The target is a Fis family transcriptional regulator from Burkholderiaceae, possibly a single domain of the full protein. The binder is a 116-residue nanobody, numbered sequentially along its chain rather than by an antibody scheme.

Target sequence: MNLQLAGAWLEREHVGFSDIQRFATQCRDGARSAGRESAALVLLGGRAAAFSERYEGVAVSTDVVDEFLADLRKETQVLLDASKSGDDSFLSALNAFATRIAPDLV

Starting nanobody: EVQLVESGGGQVETGGSLRLSCQASGSISSDAIMAWFRQRPGKEREFVATIIVVKGKTTYGSSVKGRFTISRDNAKSTVYLQMNSLKPEDTAVYYCYALDSDGESWGQGTQVTVSS

Predicted complex (target, then binder):
């Protein structure tokens, strides 16, 4: 998995709560060989893992899950666009994302 | 388990065309992502094209956009890569790739050689 495929993964139909941990695992695994995109995949995977762990064994509304997935899709697209704009833009987007999600990570 | 088999590779002159096929054996999810990657001699494997199978949405690597087209046969578990206006730098082993919630699968690869 690379950053482009992570975005495509999230745009599939019928992506729900049970798929979020699988996304986190696949991002973590893909990051091992993703080169300059490795940090982005680690951060996306970490964000998804933290959400999945927070709601493990807890009833969660479809609205909460849908809102999280919408945010994750947007965050992934921001990173992908920045990656195409050059290394300085990509580093800036990575740091902004990491700073925003740091309180939520375990 | 899904097995992916590529075909259609070969040798072609600069400016020529080839069509690659990838057939999935076994059950593949209707919401799977299919993609093509390539590995040029001495280079890392790189993204070529992807299709979200159920939505038909396609995305391309910048080096192939406008020249390559990924498509799917809905009645068959088959994905195609139409390669037009081929250049010597397109010489690579082309790999089919499938991704869903259960994991990823890779084909064995097919050689494409573009002569000048």
């Amino acid at each position: 998995m690379n950053l482009q495929l992570a975005g495509a993964w999230l745009e599939r139909e019928h992506v729900g709560f049970s798929d979020i941990q699988r996304f986190a695992t696949q991002c973590r695994d893909g990051a091992r060989s993703a080169g300059r995109e490795s940090a982005a995949l680690v951060l996306l995977g970490g964000r998804a893992a933290a959400f999945s762990e927070r709601y493990e064994g807890v009833a969660v509304s479809t609205d909460v899950v849908d809102e999280f997935l919408a945010d994750l899709r947007k965050e992934t697209q921001v990173l992908l666009d920045a990656s195409k704009s050059g290394d300085d833009s990509f580093l800036s987007a990575l740091n902004a994302f990491a700073t925003r999600i740091a309180p939520d990570l375990v | 388990e899904v097995q992916l088999v590529e075909s259609g590779g070969g040798q072609v002159e600069t400016g020529g065309s080839l069509r690659l096929s990838c057939q999935a054996s076994g059950s593949i999810s209707s919401d799977a992502i299919m993609a093509w990657f390539r590995q040029r001699p001495g280079k890392e494997r790189e993204f070529v094209a992807t299709i979200i199978v159920v939505k038909g949405k396609t995305t391309y690597g910048s080096s192939v956009k406008g020249r390559f087209t990924i498509s799917r046969d809905n009645a068959k578990s088959t994905v195609y890569l139409q390669m037009n206006s081929l250049k010597p730098e397109d010489t690579a082993v082309y790999y089919c790739y499938a991704l869903d919630s259960d994991g990823e699968s890779w084909g064995q690869g097919t050689q494409v050689t573009v002569s000048s």

The site lay near the target's N-terminus and comprised Gln4, Leu5, Ala8, Trp9, Glu11, Asp19, Arg22 and Gln26 in helices, and Met1, Asn2, Arg12 and Glu13 in loops. All structures and outcomes below are computed predictions, not measurements, and real binding may differ. Each mutant was compared with its parent, the best design up to that point.

## Mutant 1

Ile33Leu + Ser101Asp made the modelled interaction much weaker. In the parent, Ile33 of CDR1 lay against target Ala8, Trp9 and Arg12, and Ser101 of CDR3 hydrogen-bonded to target Arg12 and Asp19. The mutant could not be placed reliably on the target, so neither change could be singled out.

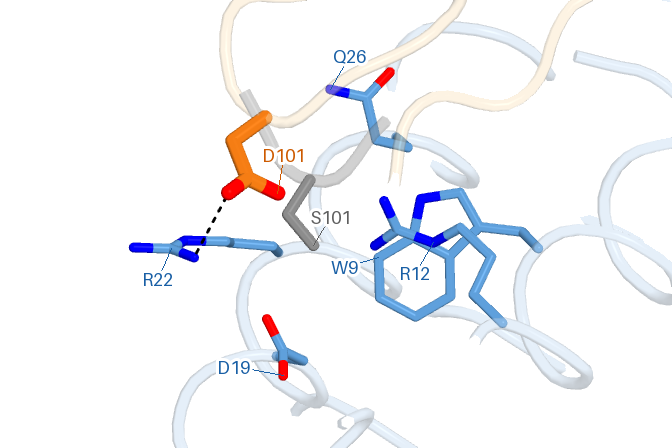
Ser101Asp near target Arg12, Asp19 and Arg22, with the old side chain in gray, the new one in orange and target residues in blue. Dashes in these pictures mark polar contacts in a single prediction; only those that persist from model to model count as bonds in the text.

## Mutant 2

Ser101Gly + Asp102Asn weakened the modelled interaction. These CDR3 changes removed the hydroxyl that bonded to target Arg12 and Asp19 and the charge that paired with target Arg22. Losing both may have loosened the loop, but no dependable pose was available to confirm this.

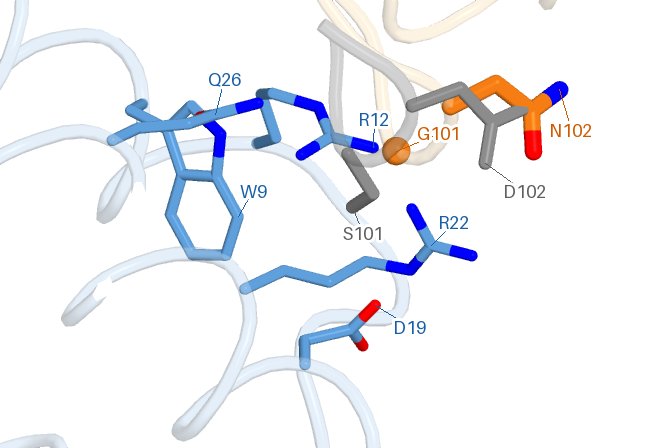
Ser101Gly + Asp102Asn near target Arg12, Asp19 and Arg22.

## Mutant 3

With Val54Ile + Thr59Val + Asp100Met, the modelled interaction became much weaker. Val54 and Thr59 of CDR2 had contacted target Glu13 and Gln4, respectively, while the backbone of Asp100 in CDR3 bonded to target Gln26. All three replacements added hydrophobic character beside polar partners, a possible mismatch, although the mutant's position was uncertain.

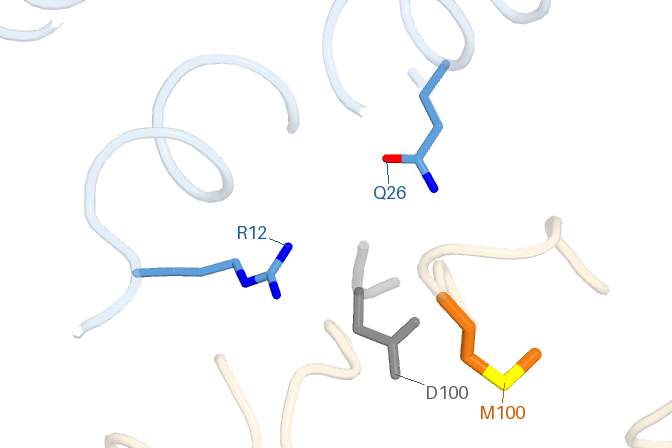
Asp100Met near target Arg12 and Gln26.

## Mutant 4

Asp31Asn + Thr50Leu + Lys55Arg made the modelled interaction much stronger, and this mutant became the parent. In CDR2, Thr50 had only grazed target Leu5, whereas the larger, nonpolar Leu50 rested against both Leu5 and Ala8. Binder Phe47 and Leu99 also gained contact with Leu5, suggesting a better-filled hydrophobic patch.

In CDR1, Asn31 gave up the salt bridge to target Arg12 but stayed against that residue, bonded to it through its own backbone, and added a hydrogen bond to the backbone of target Glu13. Arg55 of CDR2 kept the lysine's contact with Glu13 and its bond to the backbone of target Glu11. The gain could not be assigned to any one change.

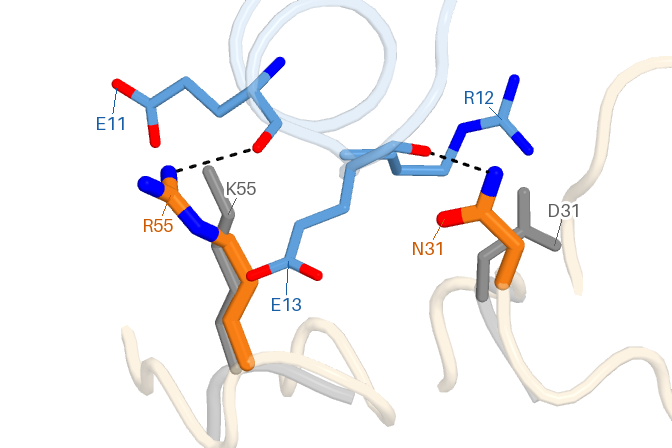
Asp31Asn + Lys55Arg beside target Glu11, Arg12 and Glu13.

## Mutant 5

Ile52Thr + Val54Pro + Thr59Phe, all in CDR2, greatly weakened the modelled interaction. Ile52 had covered target Ala8, Glu11 and Arg12, and Val54 had met Glu13, but neither replacement held a steady contact. Binder Arg55 also lost its bond to the Glu11 backbone. Phe59 and Leu50 gained contact with target Gln4, which apparently did not compensate. A smaller side chain at 52 and a rigid proline at 54 may have disturbed the loop's fit.

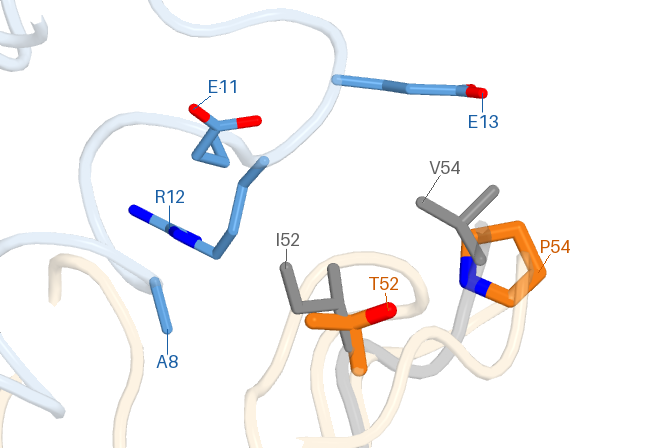
Ile52Thr + Val54Pro near target Ala8, Glu11, Arg12 and Glu13.

## Mutant 6

Leu99Glu + Ser101Thr left the modelled interaction much weaker. Leu99 of CDR3 had nestled against target Met1, Leu5 and Trp9; Glu99 instead formed a salt bridge with target Arg12 and a hydrogen bond to Gln26. Thr101 lacked the serine's hydrogen bonds and only brushed target Arg22. The Asp100 bond to Gln26 and the Asp102 salt bridge to Arg22 also disappeared. The new polar contacts seemed a poor exchange for the hydrophobic packing and the loop's original bonds.

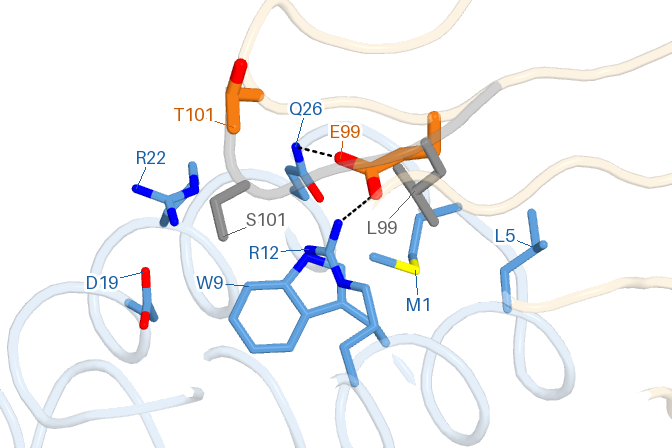
Leu99Glu + Ser101Thr with target Met1, Leu5, Trp9, Arg12, Arg22 and Gln26.

## Mutant 7

The modelled interaction fell sharply in strength with Ile33Met + Leu50Thr + Tyr97Leu. These changes reshaped the surface facing target Leu5, Ala8 and Trp9, restoring the small threonine at 50 and removing a CDR3 ring that had lain against Leu5. Poorer hydrophobic packing was a plausible cause, but the complex could not be modelled with confidence.

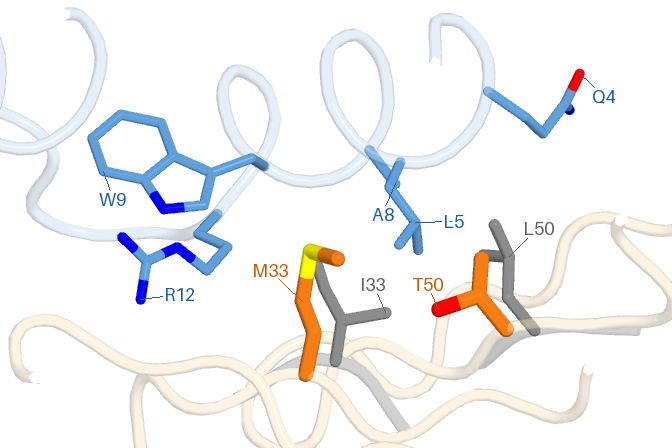
Ile33Met + Leu50Thr near target Leu5, Ala8, Trp9 and Arg12.

## Mutant 8

Leu50Phe + Leu99Asp + Asp100Glu gave a much weaker modelled interaction. Both leucines had touched target Leu5; one became a bulky ring and the other a charged group ill suited to a nonpolar surface. The residue whose backbone bonded to target Gln26 was also lengthened. No reliable pose emerged to separate these effects.

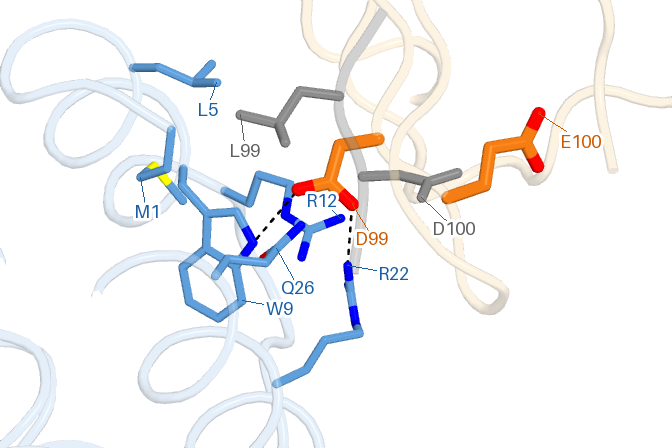
Leu99Asp + Asp100Glu near target Met1, Leu5, Trp9 and Gln26.

## Mutant 9

Leu99Ile + Ser101His weakened the modelled interaction considerably. Although still hydrophobic, Ile99 contacted target Gln26 rather than Met1, Leu5 and Trp9. His101 leaned against target Arg22 and bonded to it through its own backbone, in place of the serine's bonds to Arg12 and Asp19. Either the different branching at 99 or the bulk at 101 may have displaced CDR3.

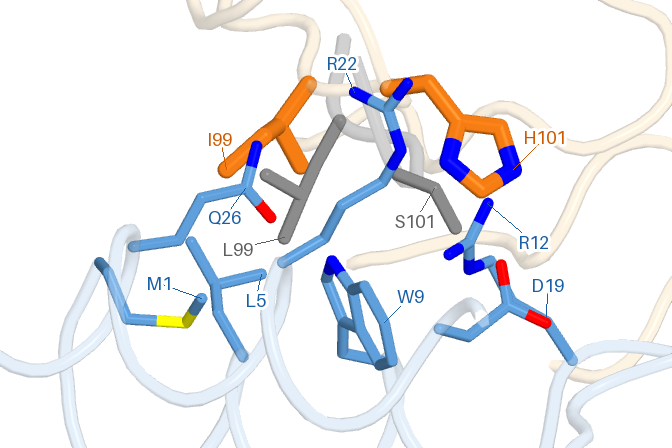
Leu99Ile + Ser101His with target Met1, Leu5, Trp9, Arg22 and Gln26.

## Mutant 10

After Arg55Tyr + Asp100Asn, the modelled interaction was far weaker. Tyrosine removed a flexible, positive side chain from beside target Glu11 and Glu13, which may have been costly. Asn100 could in principle have kept the backbone bond to target Gln26, but the binder's placement was too uncertain to tell.

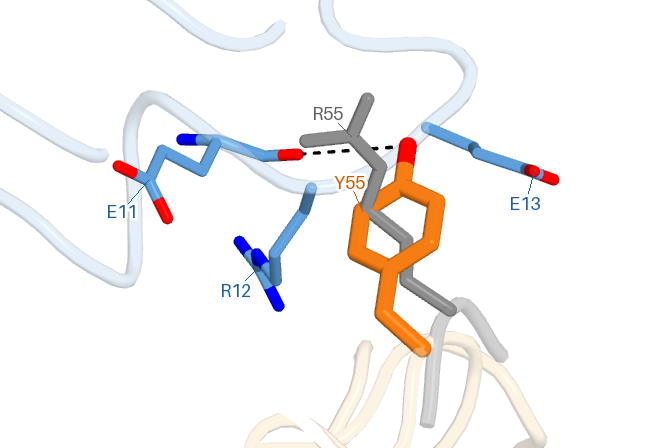
Arg55Tyr beside target Glu11, Arg12 and Glu13.

## Mutant 11

Asn31Asp + Arg55Asn produced a large weakening of the modelled interaction. Asp31 regained the salt bridge to target Arg12 but lacked the bond to the Glu13 backbone. The shorter Asn55 scarcely reached target Glu11 and Glu13. In CDR3, Ser101 lost its hydrogen bonds and Asp102 its salt bridge. Both changes made the binder more negative near two target glutamates, which may have outweighed the restored ion pair.

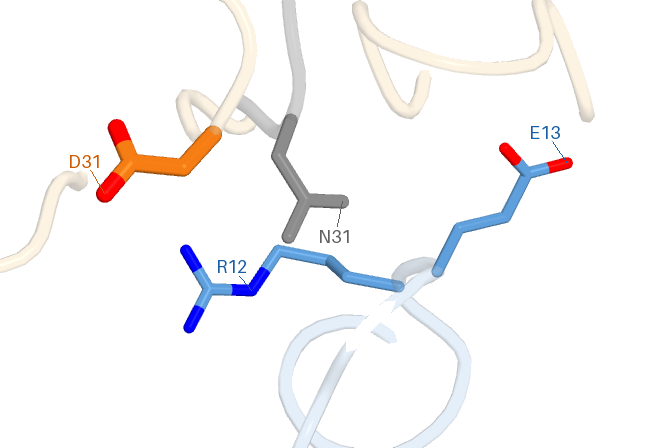
Asn31Asp beside target Arg12 and Glu13.

## Mutant 12

Ile33Leu + Tyr97Ile + Asp102Trp left the modelled interaction essentially unchanged, and the parent was retained. Leu33 kept only target Ala8 of the isoleucine's partners, Ile97 made marginal contact with target Leu5, and binder Phe47 and Leu50 lost touch with Leu5. Trp102 lay against target Arg22 in place of the salt bridge, and the Asp100 backbone gained a bond to target Trp9. These gains may have offset the thinner packing, though the contacts did not clearly explain the result.

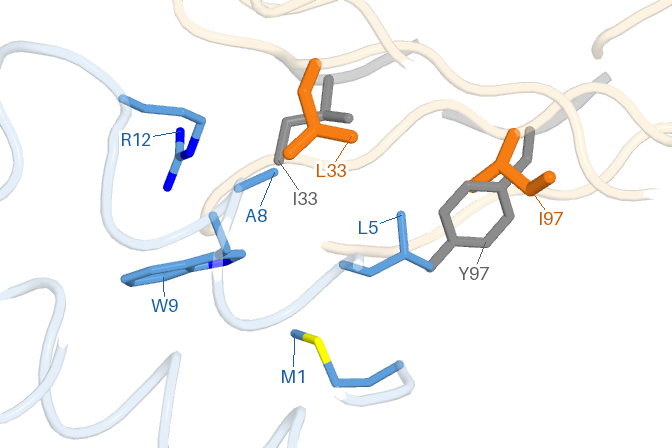
Ile33Leu + Tyr97Ile near target Leu5, Ala8, Trp9 and Arg12.

## Mutant 13

Asn31Ser + Asp100Ala made the modelled interaction far weaker. Serine may have been too short to reproduce the contacts of Asn31 with target Arg12 and Glu13. Asp100 had bonded to target Gln26 through its backbone, so any role for its side chain was perhaps in shaping CDR3. Without a trustworthy pose, both explanations remained tentative.

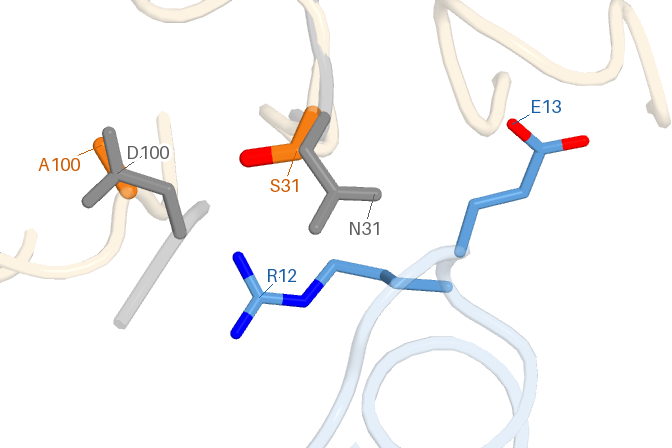
Asn31Ser + Asp100Ala, shown with target Arg12 and Glu13.

## Mutant 14

Val54Ala + Ser101Asp strengthened the modelled interaction, and both changes were carried forward. The smaller Ala54 still contacted target Glu13. Asp101 replaced the serine's hydrogen bonds with a salt bridge to target Arg12 and contact with Arg22, although it sat near the like-charged target Asp19 and binder Asp102 lost its salt bridge. The two arginines may have made the added negative charge favorable on balance. Ser101Asp had also appeared in the much weaker mutant 1, so its effect may depend on the accompanying changes or the parent.

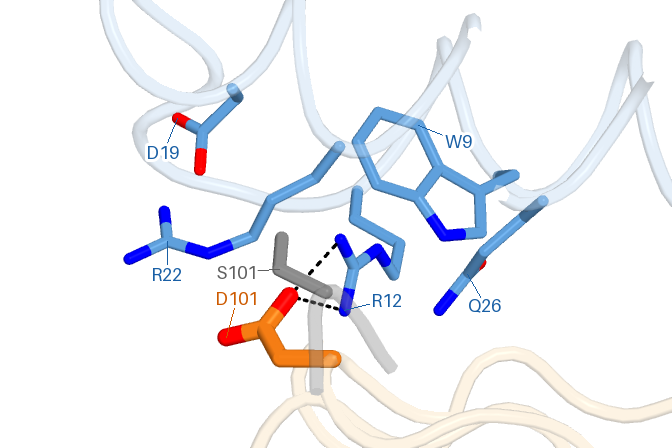
Ser101Asp among target Trp9, Arg12, Asp19, Arg22 and Gln26.

## Mutant 15

With Ile33Asp + Arg55His, the modelled interaction weakened greatly. Ile33 had contacted target Leu5, Ala8, Trp9 and Arg12, a largely nonpolar setting likely to disfavor a carboxylate. Histidine offered less reach and little positive charge toward target Glu11 and Glu13. The mutant had no reliable placement, leaving the share of each change unknown.

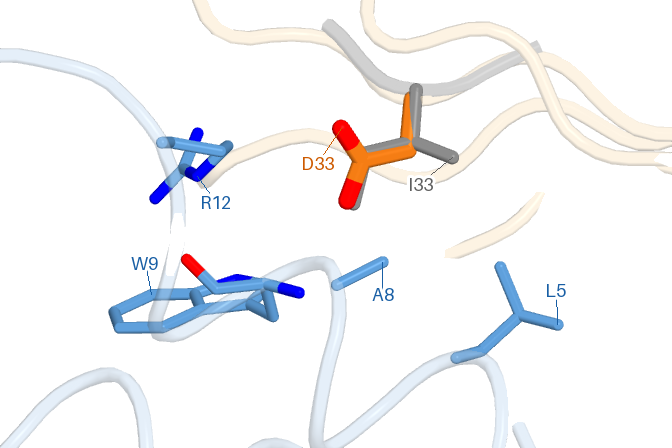
Ile33Asp laid onto the earlier design's pose, with target Leu5, Ala8, Trp9 and Arg12.

## Mutant 16

Ala32Ile + Lys57Ile + Thr59Gln made the modelled interaction stronger, and the changes were kept. In CDR2, Gln59 hydrogen-bonded to target Gln4, which the shorter threonine had only skimmed. Ile57 gave up the lysine's salt bridge to target Glu11, but binder Arg55 took over that pairing and also met target Arg12. Framework Phe37 lost contact with target Asn2. Neither Ile57 nor Ile32 in CDR1 touched the target steadily, so any contribution from them was probably indirect.

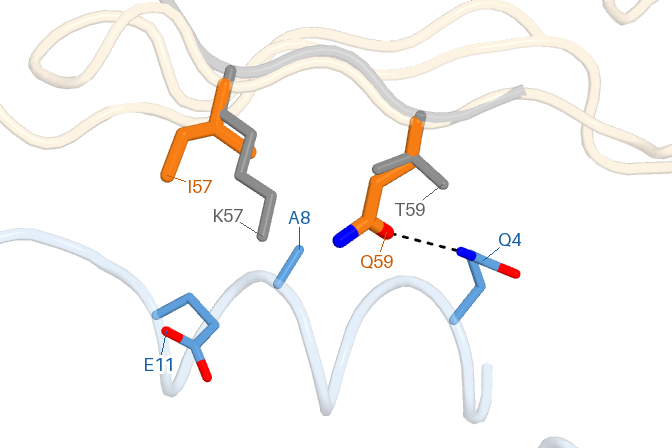
Lys57Ile + Thr59Gln near target Gln4, Ala8 and Glu11.

## Final design

Mutant 16 was the best design overall, with a confidently predicted interface and a much stronger modelled interaction than the starting nanobody. It carried Asp31Asn + Ala32Ile + Thr50Leu + Val54Ala + Lys55Arg + Lys57Ile + Thr59Gln + Ser101Asp.

Final nanobody: EVQLVESGGGQVETGGSLRLSCQASGSISSNIIMAWFRQRPGKEREFVALIIVARGITQYGSSVKGRFTISRDNAKSTVYLQMNSLKPEDTAVYYCYALDDDGESWGQGTQVTVSS

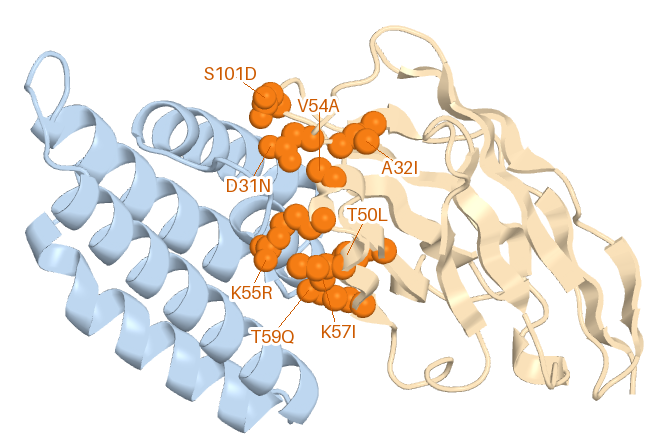
The final complex, with the target in pale blue, the binder in pale orange and side chains that differ from the start as orange spheres.

## What the target wants

No change was tested alone, so these preferences are inferences. The predictions favored hydrophobic cover over target Met1, Leu5, Ala8 and Trp9, supplied by binder Ile33, Leu50, Ile52 and Leu99 together with Phe37, Phe47 and Tyr97. Leucine at 33 and isoleucine at 97 were tolerated in one combination.

Around this patch, the predictions favored a long, positive Arg55 beside target Glu11 and Glu13, a neutral amide at 31 beside Arg12 and Glu13, and a small residue at 54. Gln59 suited target Gln4, and Asp101 suited the space between target Arg12 and Arg22 in the later designs. The salt bridges from binder positions 57 and 102 appeared dispensable.

The predictions argued against acidic residues at binder positions 33 and 99, against threonine at 52 with proline at 54, and against shorter or aromatic replacements for Arg55. Every mutant that replaced Leu99 or Asp100, even conservatively, had a much weaker modelled interaction, so both are best retained.